# Fitting a minibinder to a heme biosynthesis enzyme from Cytophagales

The target, an enzyme of heme biosynthesis from Cytophagales (possibly just one domain of it), presents a mixed surface. Aromatic and aliphatic side chains lie among acidic groups, histidines and arginine, mostly on helices. A binder has to cover the greasy parts without leaving the polar ones short of partners. All structures and outcomes here are computed, and no experiment backs any statement about binding.

Target sequence: MANLNRISQLLDYINEDPDDPFNFYALAIEYQQQDKNRAKEYFELLLERFPLYLPTYFHAAVCFIEWQEFAKAGQIYKKGITLAQQQGNQHAERELRNAYLNFQLEYED

Starting minibinder, 91 residues: SEAERARLMRELVERHLDEIEGMTLDEARAHFKDEFMPELDALLAAAESEEDRRYYRRRRFKADWVYDRINERAEQGATVSYFRRLLAAMA

Folding the sequences together gives this model.
Amino acid sequence: MANLNRISQLLDYINEDPDDPFNFYALAIEYQQQDKNRAKEYFELLLERFPLYLPTYFHAAVCFIEWQEFAKAGQIYKKGITLAQQQGNQHAERELRNAYLNFQLEYED
Amino acid sequence: SEAERARLMRELVERHLDEIEGMTLDEARAHFKDEFMPELDALLAAAESEEDRRYYRRRRFKADWVYDRINERAEQGATVSYFRRLLAAMA
């Protein structure tokens, strides 16, 4: 069950700070197990309007795998790896590469 | 001061990520509550403009969300890596 109190607080902060991707990211996470359509909408918003927000990529890819959208998940991993390299974020790059490798072994040839 | 507060926040988050290296989830959660959150509260208390205070209040909300989320997920098998990703999202 989604946490309605945290969701209400996040929605209030979106009204106050609509350019902060964190609030959309947190909403996507709150909805990911309870409201697939809403979680997907927020992840897609993040990828389209906040493409430089690196935290989106790991969580979004995992969710699209769970929803069996494997082609989309692969694209998200690859974009996230490239972005992590561009930002010099070695820890995120390593985590994304490891997750992508496991995804390829399990869901791609 | 806008650039300075952003730098202070990034440095705080990066230092915390380094400090929890190798910790268990329980240790990292305690460190976040006992060290990270009080340091953020100190920045808020030291802020001299309403603009800086508003900035740090918004960051305090993010910290509250991260802490509440990880505490809920700890009983469901969340990992330190999951916590680190939430923390990194605050920056």

The binder meets the site with two helices. On helix 3, Phe61 and Trp65 lie against a stretch of the target that includes Leu10, Tyr13, Phe22 and Ile29, flanked by salt bridges. Helix 4 reaches the target's Tyr25, Pro55, Phe58 and Glu95. Every mutation below is in the binder, and each mutant is made from and compared with the incumbent, the best design so far.

## 1. Arg58Met, Lys62Met and Glu72Met

This mutant ranks far lower than the starting design, which stays the incumbent. On helix 3, Met58 and Met62 still touch the target's Tyr13 and Phe22, but the salt bridges to its Asp17 and Asp20 are gone, although binder Arg59 takes over Asp20. Met72 gives up the bridge to target Arg6 and finds nothing in exchange. Stripping several charge pairs at once probably explains the fall, but no single mutation can be blamed.

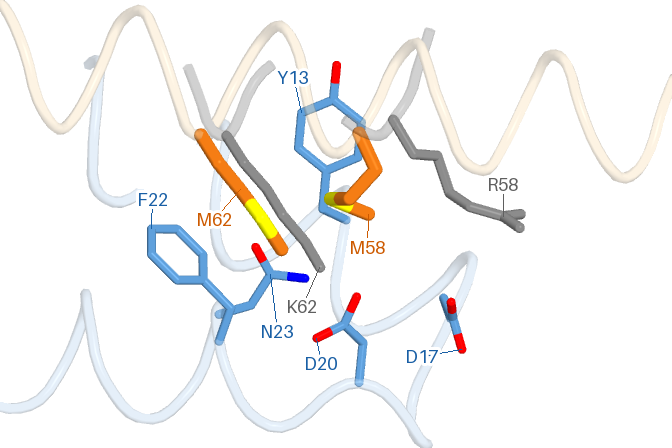
Arg58Met and Lys62Met near target Tyr13, Asp17, Asp20 and Phe22, with old side chains gray, new ones orange and target residues blue. Throughout, dashed lines are the polar contacts of just the one model drawn; the description keeps to bonds found in a majority of the models.

## 2. Arg54Lys, Lys62Arg and Tyr82Glu

Predicted affinity rises, and this mutant becomes the incumbent. Arg62 keeps the lysine's contacts with target Asp20 and Phe22. Lys54 loses a faint touch on target Glu16, which now forms a salt bridge with binder Arg58. On helix 4, Glu82 abandons the tyrosine's contact with target His59. Binder Arg69 also no longer sits close to the like charge of target Arg6. A better arrangement of charges may be responsible, though the credit cannot be divided.

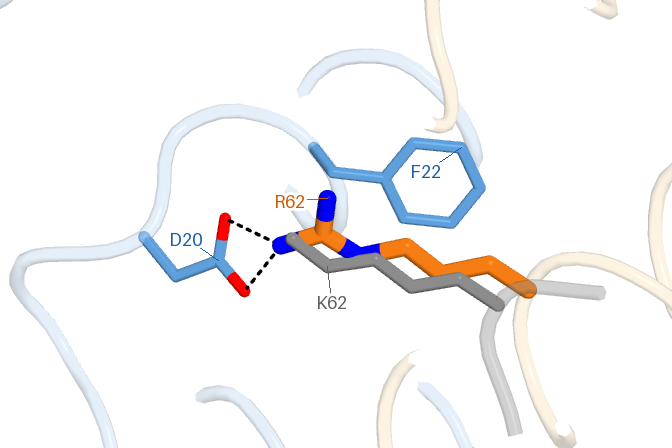
Lys62Arg beside target Asp20 and Phe22.

## 3. Arg62Lys

Restoring the lysine leaves the ranking about level, so Arg62 stays. Either residue pairs its positive tip with target Asp20 and rests against Phe22. The two seem interchangeable here, which suggests that the previous gain owed more to position 54, position 82 or both.

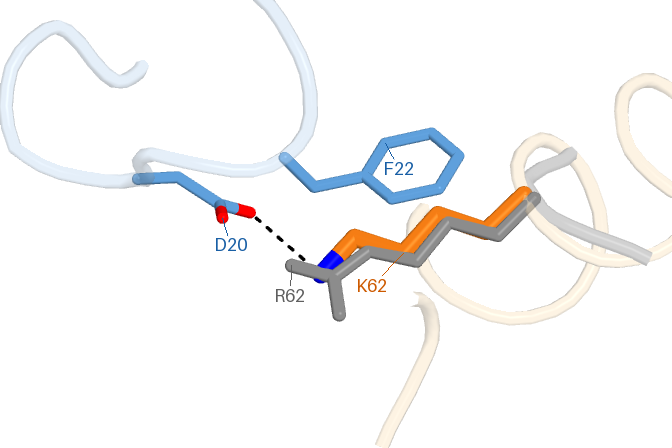
Arg62Lys beside target Asp20 and Phe22.

## 4. Leu86Val

The valine mutant is expected to be a weaker binder and is dropped. Leu86, on helix 4, only grazes target Tyr25 and Ile29. Valine grazes Tyr25 and His59 instead, while binder Ala89 gains contact with target Phe22. These small shifts do not explain the loss well. Valine is shorter and less suited to helices, so it may support this part of the binder less effectively.

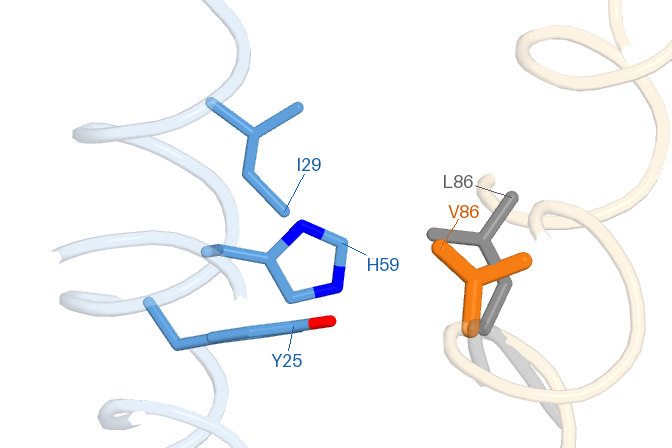
Leu86Val near target Tyr25, Ile29 and His59.

## 5. Ile70Val

Predicted affinity hardly moves, and the incumbent keeps Ile70. Although this position lies on helix 3, neither side chain engages the target, and the missing methyl group appears to be tolerated.

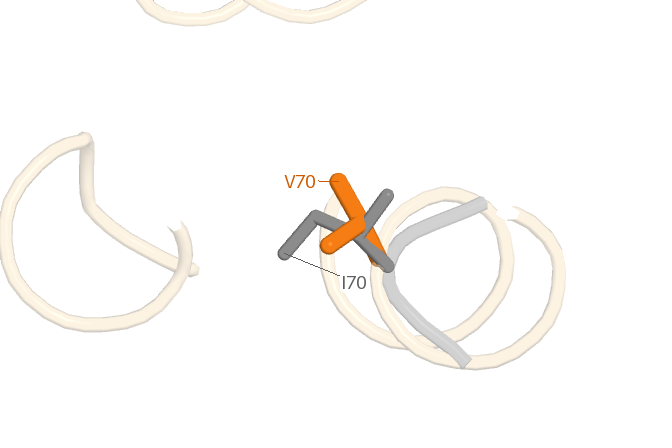
Ile70Val, with no target residue close enough to draw.

## 6. Arg58Asn

The mutant ranks about even with the incumbent, which retains Arg58. Asparagine still lies against target Tyr13 but cannot form the salt bridge to Glu16. That bridge therefore looks dispensable on its own, perhaps because water competes well for exposed charges.

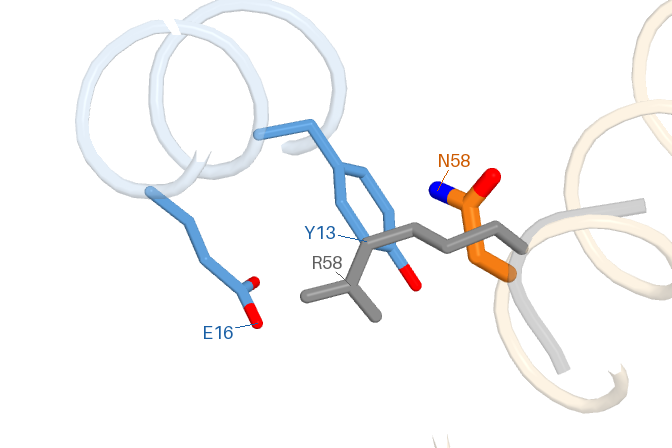
Arg58Asn beside target Tyr13 and Glu16.

## 7. Glu19Lys, Ala30Glu and Thr79Asp

Together these make no real difference to predicted affinity, and none is kept. They sit on helix 1, helix 2 and a loop, respectively. Each alters a charge, but none has a lasting contact with the target before or after.

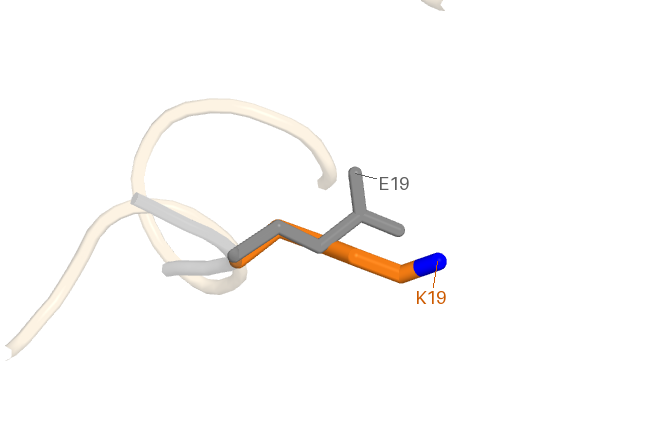
Glu19Lys, with no target residue near enough to show.

## 8. Phe61Ser, Arg85Leu and Ala89Phe

Predicted affinity falls sharply, and the mutant is discarded. Phe61 spanned target Gln9, Leu10 and Tyr13, whereas serine reaches only Tyr13. Leu85 still touches target Phe58 and Glu95 but offers the acid no countercharge. Phe89 meets target Pro55 and Phe58, losing the alanine's contact with Tyr25 and its backbone hydrogen bond to Tyr53.

The binder also shifts on the target, and its Arg58 lets go of Tyr13 and Glu16. A plausible reading is that a gap on helix 3 and added bulk on helix 4 together unseat it.

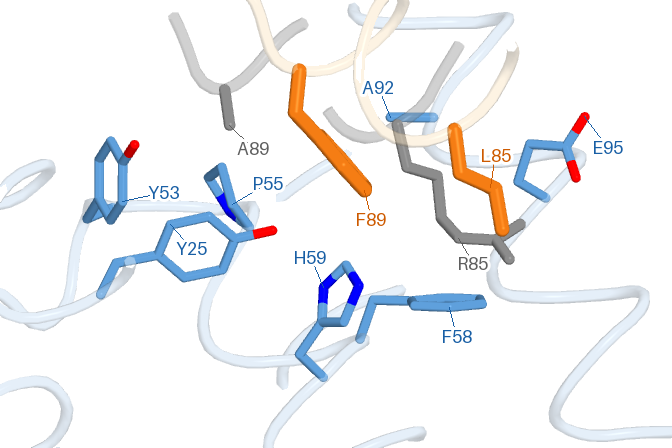
Ala89Phe and Arg85Leu among target Tyr25, Tyr53, Pro55, Phe58 and Glu95.

## 9. Arg62Asn, Arg69Glu and Glu82Tyr

This combination is expected to bind about as well as the incumbent and is not adopted. Asn62 keeps target Phe22 but releases Asp20, which binder Arg59 picks up. Glu69, on helix 3, trades contact with target Ile29 for a salt bridge to Arg6, while coming close to the like charge of Glu30. Tyr82 recovers target His59. Gains and losses may cancel, and position 69 looks awkward for either charge, since the target has both an acid and a base nearby.

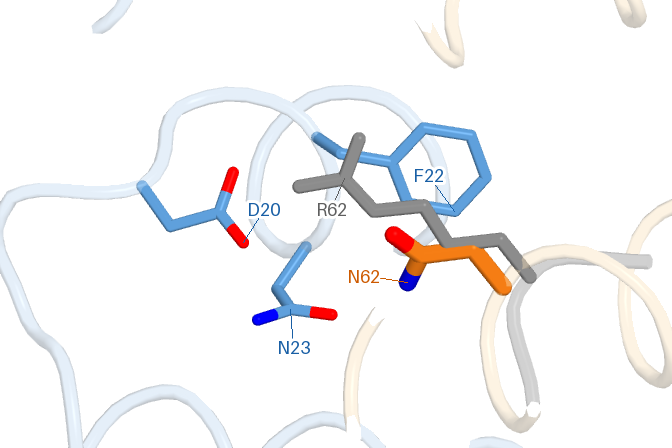
Arg62Asn near target Asp20, Phe22 and Asn23.

## 10. Arg69Ile

The isoleucine mutant ranks higher and takes over as the incumbent. Like the arginine, Ile69 lies against target Ile29, and binder Arg73 now gains a hydrogen bond to target Gln32. As this mutation comes alone, the improvement belongs to it. The likely reason is that a compact hydrocarbon matches Ile29 without placing a charge between the target's Arg6 and Glu30, though the new hydrogen bond may also contribute.

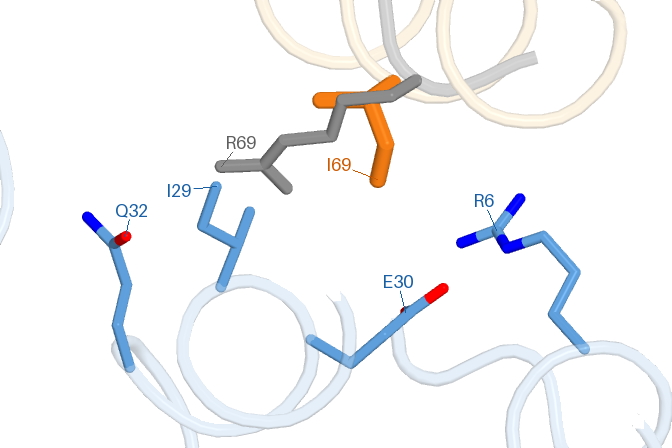
Arg69Ile among target Arg6, Ile29, Glu30 and Gln32.

## 11. Asp26Ala

The ranking is essentially unchanged, so Asp26 remains. Neither residue reaches the target from this spot on helix 2. The hydrogen bond from binder Arg84 to target His91 disappears at no evident cost, suggesting that it contributes little.

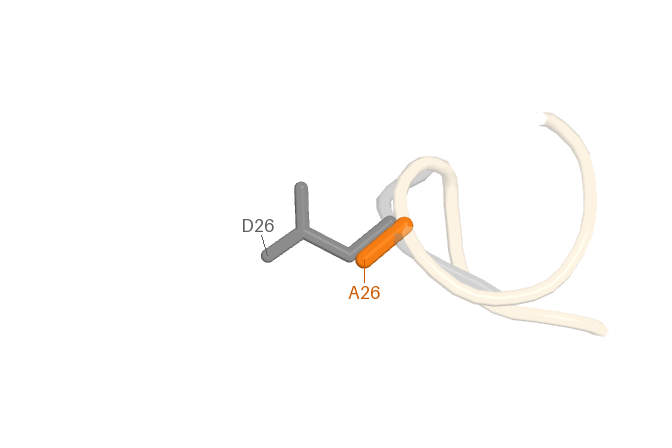
Asp26Ala, with no target residue within drawing range.

## 12. Ser81Asn

Predicted affinity holds steady, and the incumbent keeps its serine. Both small polar side chains merely brush target Glu95 from helix 4, so the exchange adds no firm interaction.

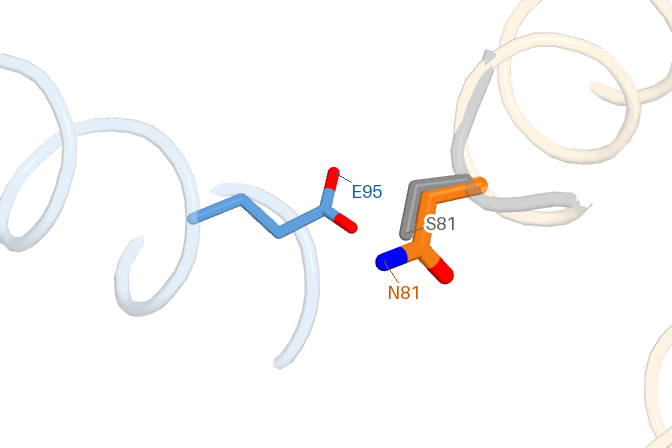
Ser81Asn near target Glu95.

## 13. Phe61Gln, Glu72Ala and Arg84Phe

This mutant ranks lower and is set aside. Gln61 keeps target Tyr13 but loses Gln9 and Leu10, as serine did. Target Arg6 loses its salt bridges to both Glu72 and Asp68 of the binder. Phe84 gives up target His91 and only skims Glu95.

New contacts, including binder Trp65 with target Leu10 and binder Asp18 with target His91, do not make up the difference. The lost aromatic ring and the unpaired Arg6 are reasonable suspects, but their effects are not separated.

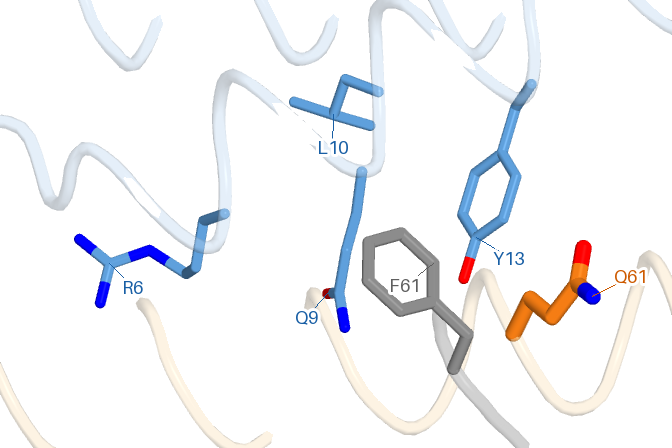
Phe61Gln near target Arg6, Gln9, Leu10 and Tyr13.

## 14. Glu72Ala, Gln76Arg and Ala89Gly

A weaker binder is expected from these mutations, and the incumbent stands. Ala72 again cannot pair with target Arg6. Further along helix 3, Arg76 exchanges a hydrogen bond to target Gln33 for a glancing contact with Met1. Gly89 preserves the backbone hydrogen bond to target Tyr53 but has no methyl group to set against Tyr25 and Pro55.

Binder Leu17 and Asp18 gain contacts with target His91, and binder Glu21 pairs with target Arg94, without rescuing the mutant. Any of the three mutations could contribute to the loss.

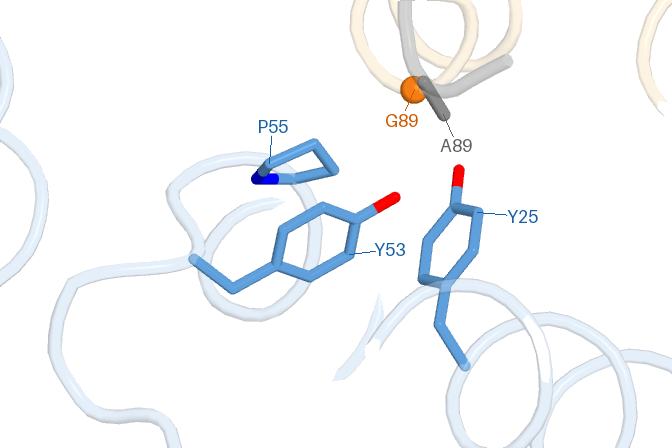
Ala89Gly beside target Tyr25, Tyr53 and Pro55.

## 15. Arg58Asn, Arg85Val and Ala89Leu

Here predicted affinity falls steeply, and nothing is carried forward. Asn58 loses target Glu16 and nearly leaves Tyr13, but this mutation was harmless alone in an earlier incumbent, so suspicion turns to helix 4. Val85 retains target Phe58 without the salt bridge to Glu95. Leu89 touches target Phe22, Tyr25, Tyr53 and Pro55, yet the backbone hydrogen bond to Tyr53 is gone, as it was with phenylalanine. A larger side chain may hold the backbone away from its partner, so broader contact need not mean a better fit.

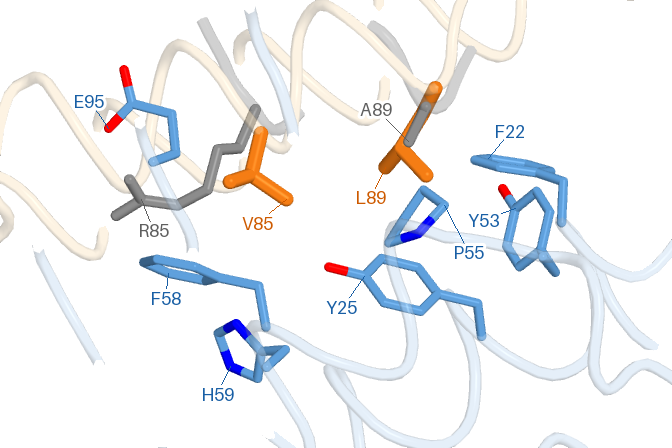
Ala89Leu and Arg85Val among target Phe22, Tyr25, Tyr53, Pro55, Phe58 and Glu95.

## 16. Leu8Met

The mutant ranks alongside the incumbent, and Leu8 is retained. This helix 1 position stays clear of the target with either residue, and one hydrophobic side chain apparently substitutes for the other.

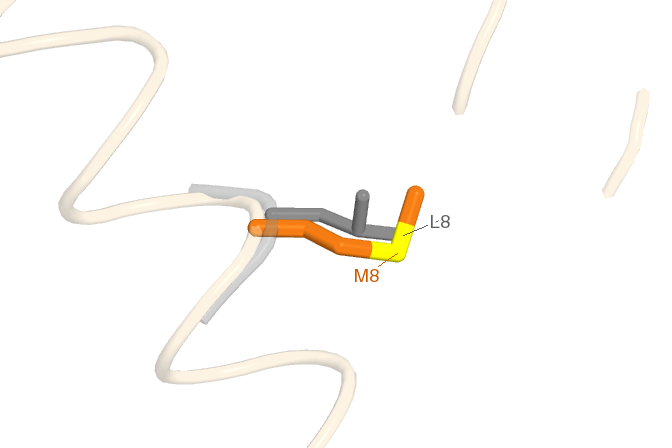
Leu8Met, with no target residue close enough to appear.

## 17. Asp34Asn

No appreciable change in predicted affinity follows, so Asp34 stays. The mutation removes a negative charge on helix 2, where neither the acid nor the amide has a partner on the target.

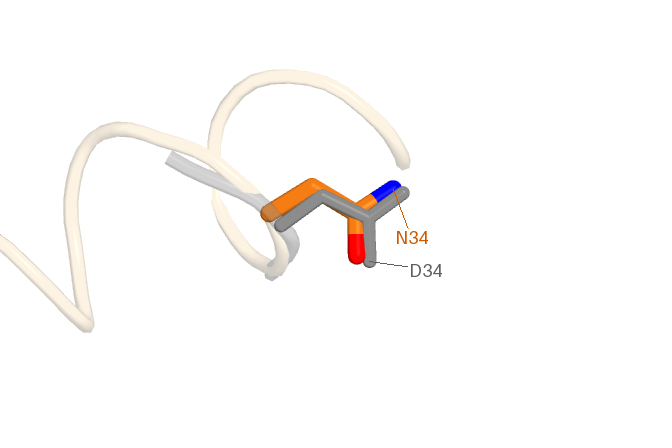
Asp34Asn, with no target residue near enough to draw.

## The resulting design and what the target wants

The best design overall is mutant 10, carrying Arg54Lys, Lys62Arg, Tyr82Glu and Arg69Ile. It ranks higher than the starting design, and its interface is predicted with confidence.

Final sequence: SEAERARLMRELVERHLDEIEGMTLDEARAHFKDEFMPELDALLAAAESEEDRKYYRRRRFRADWVYDIINERAEQGATVSEFRRLLAAMA

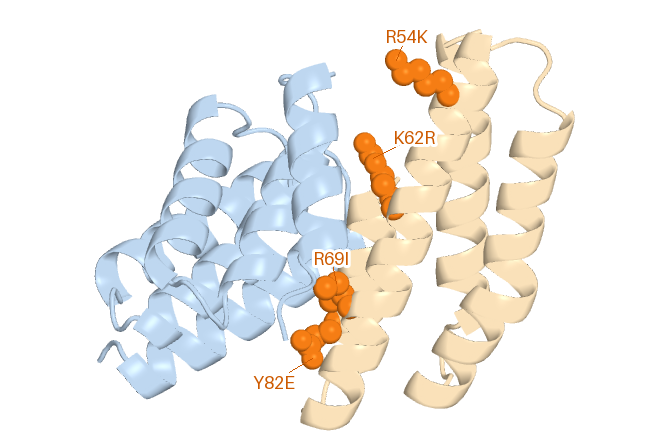
The final complex, with the target pale blue, the binder pale orange and side chains that differ from the start shown as orange spheres.

On binder helix 3, the predictions favor a hydrophobic center. Phe61 covers target Leu10 and Tyr13, and Ile69 meets Ile29, where isoleucine is preferred to arginine. Trp65, never mutated, covers target Phe22, Ala26 and Ile29 and hydrogen bonds to Glu30. Around this center, they favor acids at binder positions 68 and 72 facing target Arg6. Lysine and arginine serve equally at 62, opposite target Asp20, while the charge at 58 appears optional.

On helix 4, they favor leucine over valine at 86, Arg85 against target Phe58 and Glu95, and alanine at 89, which touches target Tyr25 and Pro55 while its backbone bonds to Tyr53.

The changes to avoid are polar residues at 61, loss of the acid at 72 or the base at 85, and either bulk or glycine at 89. These appeared only in combinations, so each warning is an inference. The mutations tried away from the interface offer no predicted gain.